The target was a metallophosphoesterase from Paenibacillus.

Target sequence: MTHSLKLTVVQSFNYIASDMNGERVLLCVDSGKYYNLGAIGTVIWDHMEKPVTVGSIVQSLLDQYEVDRPSCEAEVFAFLARLSEERLIRFGV

Starting nanobody, numbered sequentially along the chain: EVQLVESGGGLVQPGGSLRLSCAASGFIFEFYAMSWVRQAPGKGLEWVATIGPFGGPTDYVDSVKGRFTISRDNAKKSLYLQMNSLRAEDTAVYYCAKFKNKLIQNDDDYRGQGTLVTVSS

Computed backbone of the complex, before any changes:
């Protein structure tokens, strides 16, 4: 867990973004699939405009929302994994 | 493509033990919480156990606490369920499950084909 929190992450360039009522909708250029990130997913996405650690993302969410750390970490990891599987983000920059 | 393949089921006497395995592929396994669910004959799905990403916290349905242990091997992309002190009511098809991400509207749940555990004299 601790080593994974030190991973850096950043948005890739292979997407077209739109805003729908304050929520990001991403079009993956490679697959043509759409992803609606929702309110919290949009917050996480925007933190990745420049390289950022997973731990920093988690801490920012803990500062903004009433959630426990283990649950927050699990949701963030699942979210980032899903975006990475679609090549919308990159790790280890 | 997400794939989950369960194995290790079989016929066992009450009080016996079995170890179930689930081989995972097509996704970044270690980042996800993973679960076992089961379906007894003629009944709905019942959640059994969950283990967090990277081997984080475990949780169990009350009826199996102290008897079942969920574990994972992230290098092998594998999920396990050690079942001890088996009872007739544990008879079910057991499924390995990956639940959808709550933050993405168009994500999906996945589970494998299941493995049958029969506890009978």
């Amino acid at each position: 867990m601790t080593h994974s929190l030190k991973l850096t992450v950043v948005q890739s360039f292979n997407y077209i973004a739109s805003d729908m009522n304050g929520e990001r909708v991403l079009l993956c250029v490679d697959s043509g699939k759409y992803y609606n990130l929702g309110a919290i997913g949009t917050v996480i996405w925007d933190h990745m405009e420049k390289p950022v650690t997973v731990g920093s993302i988690v801490q920012s969410l803990l500062d903004q929302y009433e959630v426990d750390r283990p649950s927050c970490e699990a949701e963030v990891f699942a979210f980032l994994a899903r975006l990475s599987e679609e090549r919308l983000i990159r790790f280890g920059v | 493509e997400v794939q989950l393949v369960e194995s290790g089921g079989g016929l066992v006497q009450p009080g016996g033990s079995l170890r179930l395995s689930c081989a995972a592929s097509g996704f970044i396994f270690e980042f996800y919480a993973m679960s076992w669910v089961r379906q007894a004959p003629g009944k709905g799905l019942e959640w059994v156990a969950t283990i967090g990403p990277f081997g984080g916290p475990t949780d169990y349905v009350d009826s199996v606490k102290g008897r079942f242990t969920i574990s994972r091997d992230n290098a092998k992309k594998s999920l396990y369920l050690q079942m001890n002190s088996l009872r007739a009511e544990d008879t079910a098809v057991y499924y390995c499950a990956k639940f959808k991400n709550k933050l993405i509207q168009n994500d999906d749940d996945y589970r494998g084909q299941g493995t049958l555990v029969t506890v009978s004299s």

All structures and binding effects described here were inferred by computation rather than measured.

With F31->V and N101->Y in the nanobody, predicted binding worsened sharply. F31, in CDR1, had rested against the target's F77, A81 and F91, and N101, in CDR3, against its A78 and F79. The variant could not be placed reliably. Valine may have underfilled the hydrophobic patch, or tyrosine crowded the helix, but the two effects could not be separated.

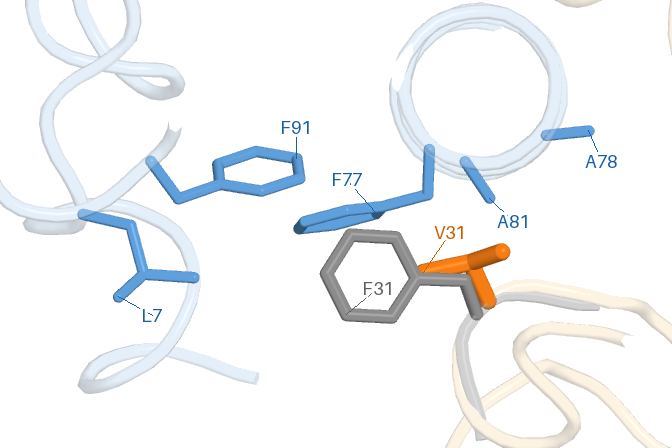
F31->V overlaid on the earlier pose near target L7, F77, A81 and F91, with the old side chain gray, the new orange and target residues blue. In every panel, a dashed line is a polar contact in that particular model; some don't hold up in repeat predictions, and the text doesn't count them.

The modelled grip of the Q105->E variant on the target loosened greatly. Q105, in CDR3, had lain against the target's strand residue N36, their backbones joined by hydrogen bonding. Glutamate is similar in size and offers the same backbone, so the loss of a dependable pose may have reflected its negative charge, although the contacts alone did not explain it.

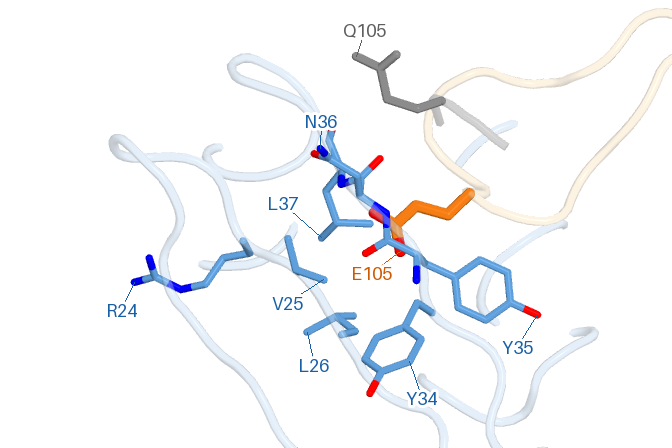
Q105->E overlaid on the earlier pose beside target Y34, Y35, N36 and L37.

Once F27->Y and Y32->D were made, the computed interaction was severely undermined. Within CDR1, F27 had only grazed target E85, whereas Y32 had covered A78, A81 and E85 and hydrogen-bonded to E85 and the R82 backbone. No convincing complex emerged. A short, acidic aspartate near E85 was a plausible cause, though neither swap was tested alone.

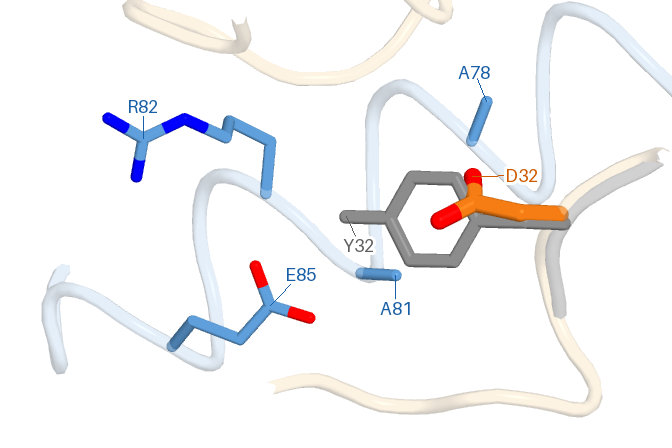
Y32->D overlaid on the earlier pose against target A78, A81, R82 and E85.

Predicted binding with Q105->N and N106->G roughly held. In CDR3, N105 kept the backbone pairing and packing with target N36 and added hydrogen bonding to that residue. G106 gave up asparagine's bond to the target's Y34 backbone and its contact with Y35, while binder L103 newly touched target E75. Gains and losses may have balanced, and the starting design remained the running best.

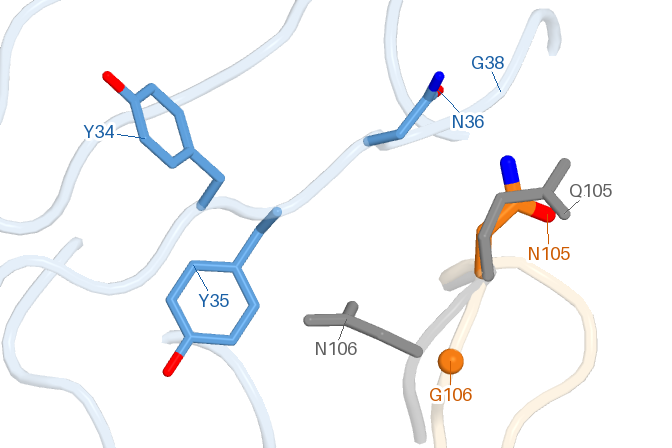
Q105->N and N106->G beside target Y34, Y35, N36 and G38.

The predicted grip of the variant carrying I28->K and Y32->E loosened drastically. Both CDR1 residues had leaned on the target's A81 and E85, and Y32 had also hydrogen-bonded to E85 and the R82 backbone. The variant found no trustworthy position, perhaps because charged side chains were poor covers for an alanine-rich helix face.

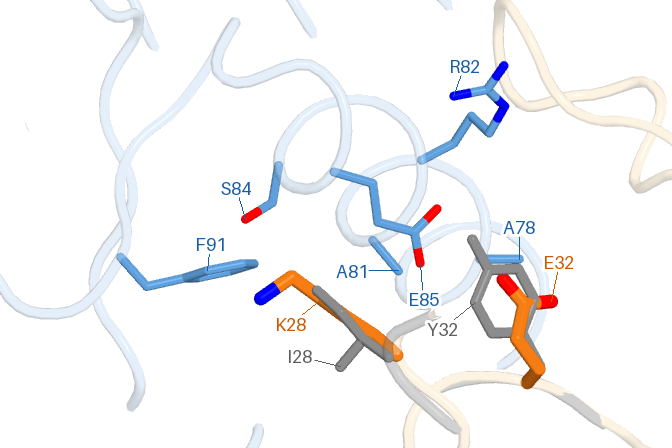
I28->K and Y32->E overlaid on the earlier pose near target A78, A81, R82 and E85.

Once F31->Y and N106->W were introduced, the modelled interaction was greatly weakened. F31 had occupied the nonpolar patch around target F77 and F91, and N106 had bonded to the target's Y34 backbone beside Y35. The new arrangement was uncertain. Burying a hydroxyl at the first site or fitting a bulky indole at the second could each have been costly.

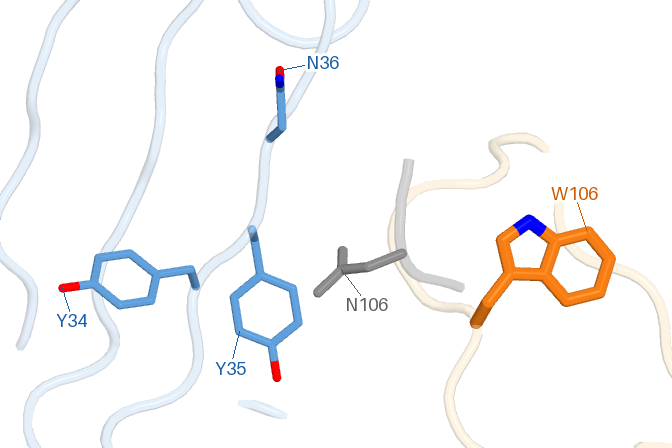
N106->W overlaid on the earlier pose beside target Y34, Y35 and N36.

With Y32->G and K102->Y, computed binding became far worse. Glycine removed the ring and hydroxyl that had engaged the target helix from A78 to E85, while tyrosine replaced a CDR3 lysine lying against target E75. Lost packing, a more flexible CDR1 or the loss of positive charge near that glutamate might have contributed, but no reliable structure was obtained.

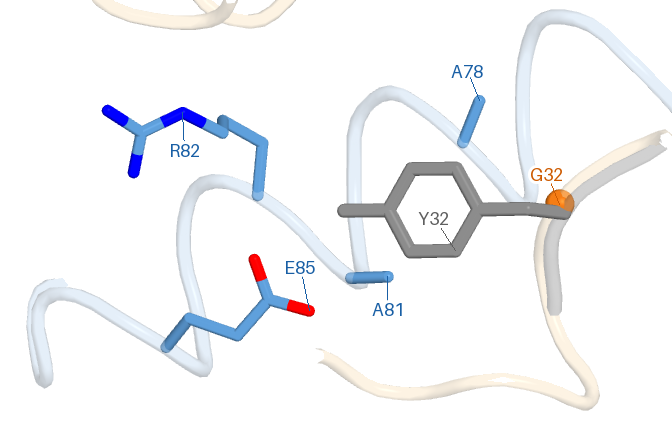
Y32->G overlaid on the earlier pose facing target A78, A81, R82 and E85.

The expected grip of the I28->S variant slackened greatly. I28 had packed against target A81 and E85 and hydrogen-bonded to E85 through its own backbone. Serine could in principle have kept that bond, so the failure to settle into a clear pose suggested that the larger hydrophobic side chain itself mattered.

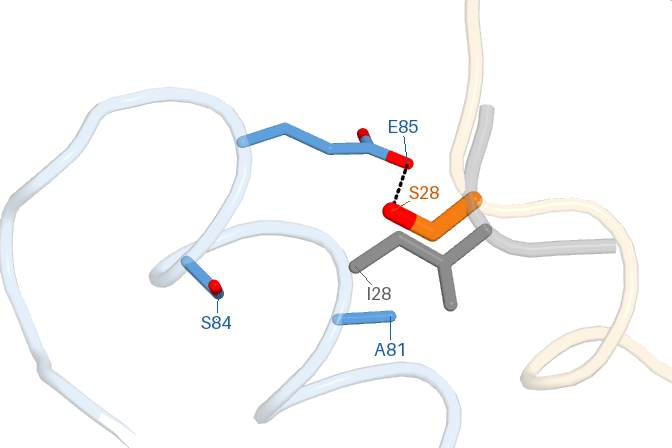
I28->S beside target A81, S84 and E85.

After F27->R and Y32->F were made, the predicted interaction was badly undermined. Phenylalanine retained the ring at binder position 32 but lacked the hydroxyl for bonding to target E85 and the R82 backbone. The variant had no well-defined placement. This was consistent with an important hydroxyl, although arginine at position 27, on the fringe of the interface, could instead have disturbed the shape of CDR1.

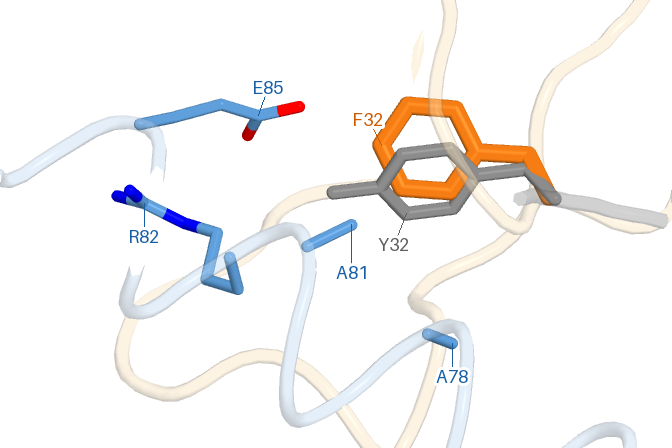
Y32->F overlaid on the earlier pose near target A78, A81, R82 and E85.

Modelled binding with F31->P deteriorated steeply. The aromatic ring that had met target F77, A81 and F91 was gone, and no credible pose remained. Proline also restricts the backbone and cannot donate a backbone hydrogen bond, so distortion of CDR1 may have compounded the loss of hydrophobic contact.

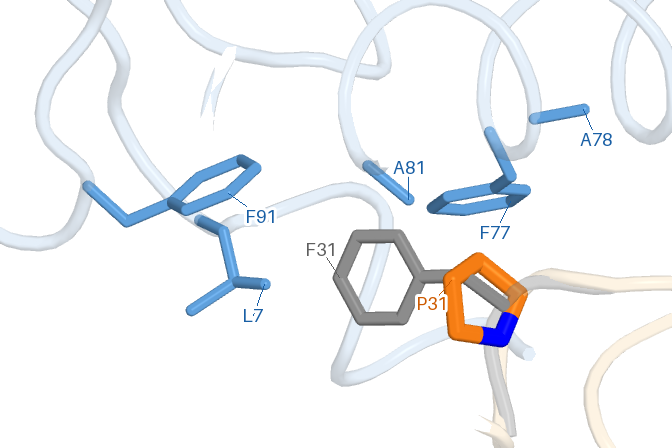
F31->P overlaid on the earlier pose among target L7, F77, A81 and F91.

The computed grip of the design with F54->W and D107->L loosened severely. F54, in CDR2, had touched target M1, S4 and F77, while D107, in CDR3, had formed a salt bridge with target R82. Leucine could not supply that charge pairing, and tryptophan may have been too large. With both changed and the pose unresolved, their shares remained unknown.

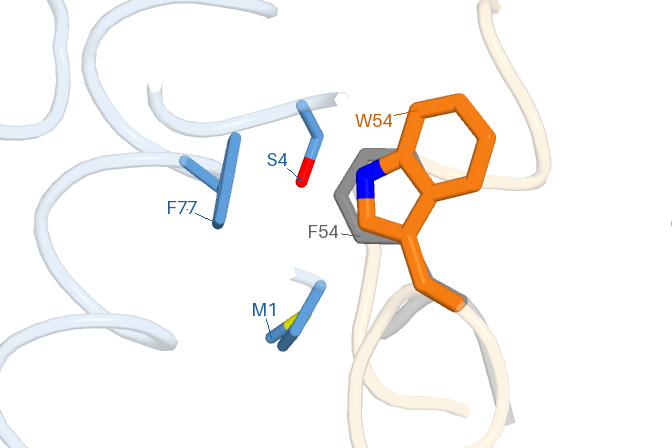
F54->W beside target M1, S4 and F77.

Once I28->L and K100->R were made, the predicted interaction was strengthened. L28 preserved isoleucine's packing against target A81 and E85 and its backbone bond to E85. Position 100, in CDR3, made no persistent target contact as either lysine or arginine, and binder N106 lost its contact with target Y35. The contacts therefore did not explain the gain. Both conservative swaps were carried forward in the new running best.

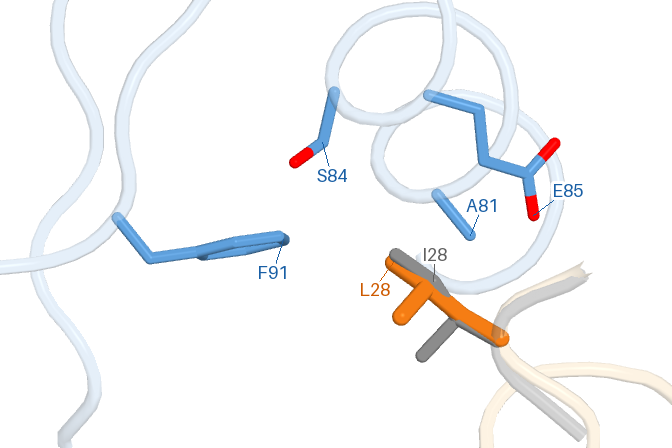
I28->L beside target A81, S84, E85 and F91.

Predicted binding with L103->F improved. Leucine at this CDR3 position had reached target I40, E75 and F79. Phenylalanine kept those partners, extended to I44, L61 and V76, and gained a hydrogen bond between its backbone and that of target G38. The larger ring appeared to fill a mostly hydrophobic pocket between helices more completely. This swap joined L28 and R100 in the running best.

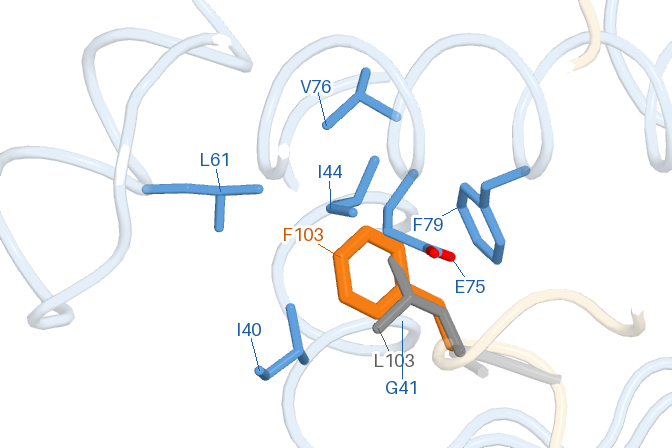
L103->F among target I40, I44, L61, E75, V76 and F79.

The modelled grip of the variant with N101->E and Q105->L loosened dramatically. In the running best, N101 had hydrogen-bonded to the side chain and backbone of target E75, and Q105 had lain along target N36 and G38. The variant could not be positioned with confidence. Repulsion between the new glutamate and E75 was a reasonable suspicion, but losing the amide at position 105 may also have mattered.

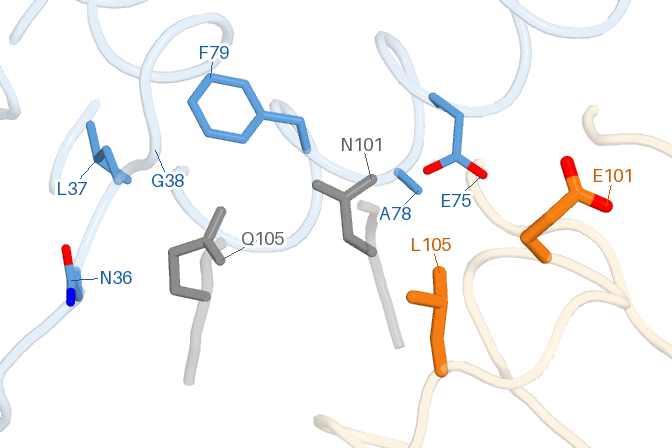
N101->E and Q105->L overlaid on the earlier pose near target N36, G38, E75, A78 and F79.

Once N106->L was made, the computed interaction was undermined. Asparagine had bonded to the backbones of target Y34 and N36, whereas leucine lay against the helical residues A78, F79 and R82. Binder N101 lost its packing with A78 and F79 and its bond to the E75 side chain, now resting against that residue instead. Leucine seemed to have rearranged CDR3, at a cost that new contacts from binder F103 to target Y65 and V67 did not repay.

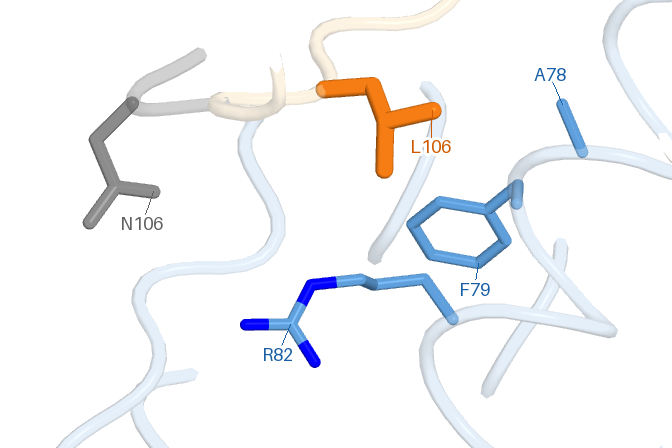
N106->L near target A78, F79 and R82, with the old binder laid onto the new pose.

Expected binding with N101->L worsened greatly. Leucine touched target A78 and R82, but asparagine's hydrogen bonds to E75 and its contact with F79 disappeared, and binder F103 no longer reached target L61. The small amide had probably both anchored CDR3 to the helix and helped seat the nearby ring, roles that a nonpolar side chain of similar size could not fill.

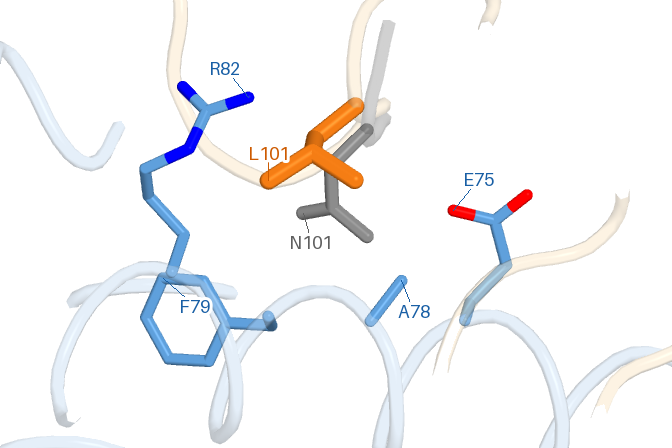
N101->L beside target E75, A78, F79 and R82.

The predicted grip of the Y32->V variant loosened. Tyrosine had spanned target A78, A81 and E85 while bonding to E85 and the R82 backbone, but valine made no lasting contact with the target. As the only swap made alone at this position, it gave the most direct indication that tyrosine's reach, its hydroxyl or both were useful.

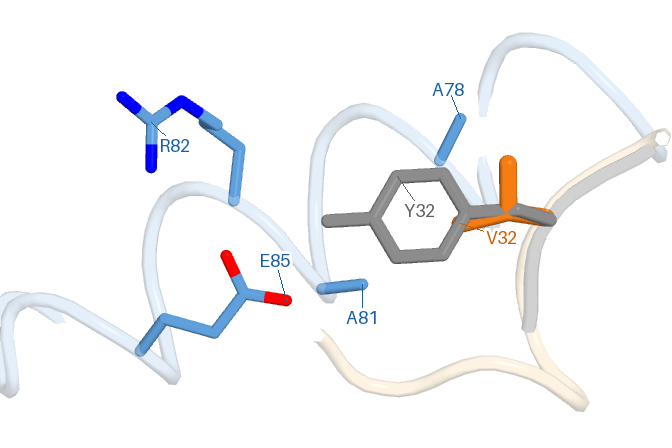
Y32->V facing target A78, A81, R82 and E85.

Once N101->Y and F103->S were made, the modelled interaction was profoundly weakened. Tyrosine replaced the compact amide bonded to target E75, and serine removed the ring from the pocket lined by target I40, I44, L61, V76 and F79. No dependable complex resulted. Crowding at the helix, an emptied pocket or both could have been responsible.

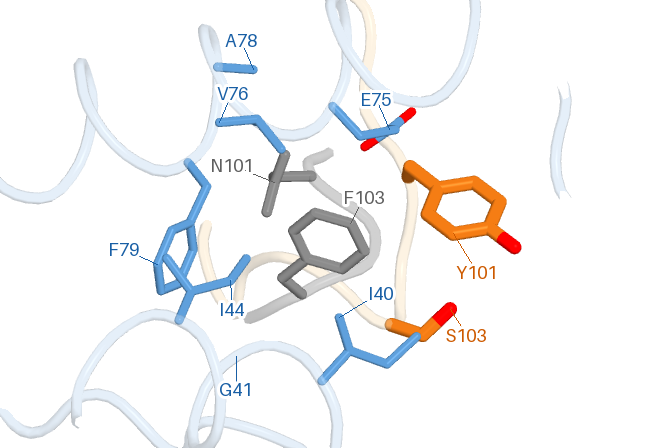
N101->Y and F103->S overlaid on the earlier pose near target I40, I44, E75, V76 and F79.

The best design overall carried I28->L, K100->R and L103->F. Its interface was modelled with confidence, and it was predicted to bind far better than the starting nanobody.

Final sequence: EVQLVESGGGLVQPGGSLRLSCAASGFLFEFYAMSWVRQAPGKGLEWVATIGPFGGPTDYVDSVKGRFTISRDNAKKSLYLQMNSLRAEDTAVYYCAKFRNKFIQNDDDYRGQGTLVTVSS

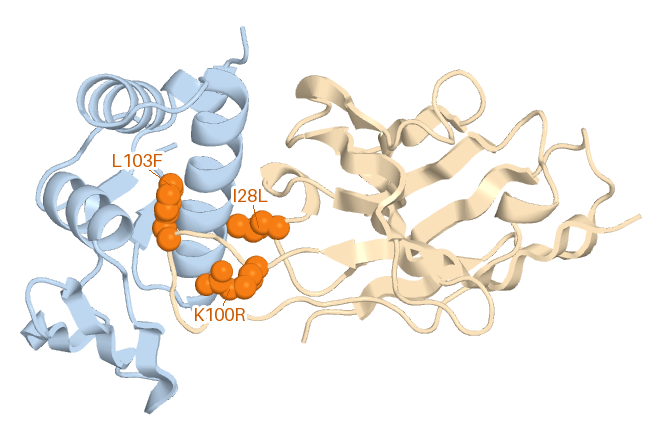
The whole final complex, with the target pale blue, the binder pale orange and side chains that differ from the start as orange spheres.

Taken together, the predictions favored a binder that covered the target helix from A74 to E85 with hydrophobic side chains and secured it with well-placed polar groups. In CDR1 this meant an aliphatic leucine or isoleucine at 28, phenylalanine at 31 against target F77 and F91, and tyrosine at 32 reaching target E85 and R82. In CDR3 they favored phenylalanine at 103 for the pocket between helices, asparagine at 101 for target E75, and a neutral amide at 105, where the backbone paired with target N36. Binder P53, F54 and I104 added packing and D107 a salt bridge to target R82, although none was tested alone.

The predictions disfavored serine at binder position 28, proline at 31, valine at 32, glutamate at 105, and leucine in place of asparagine at 101 or 106, though glycine at 106 was tolerated alongside N105. Added hydrophobic bulk was thus favored where a nonpolar pocket could receive it, and disfavored where it displaced the hydrogen bonds that appeared to position CDR3.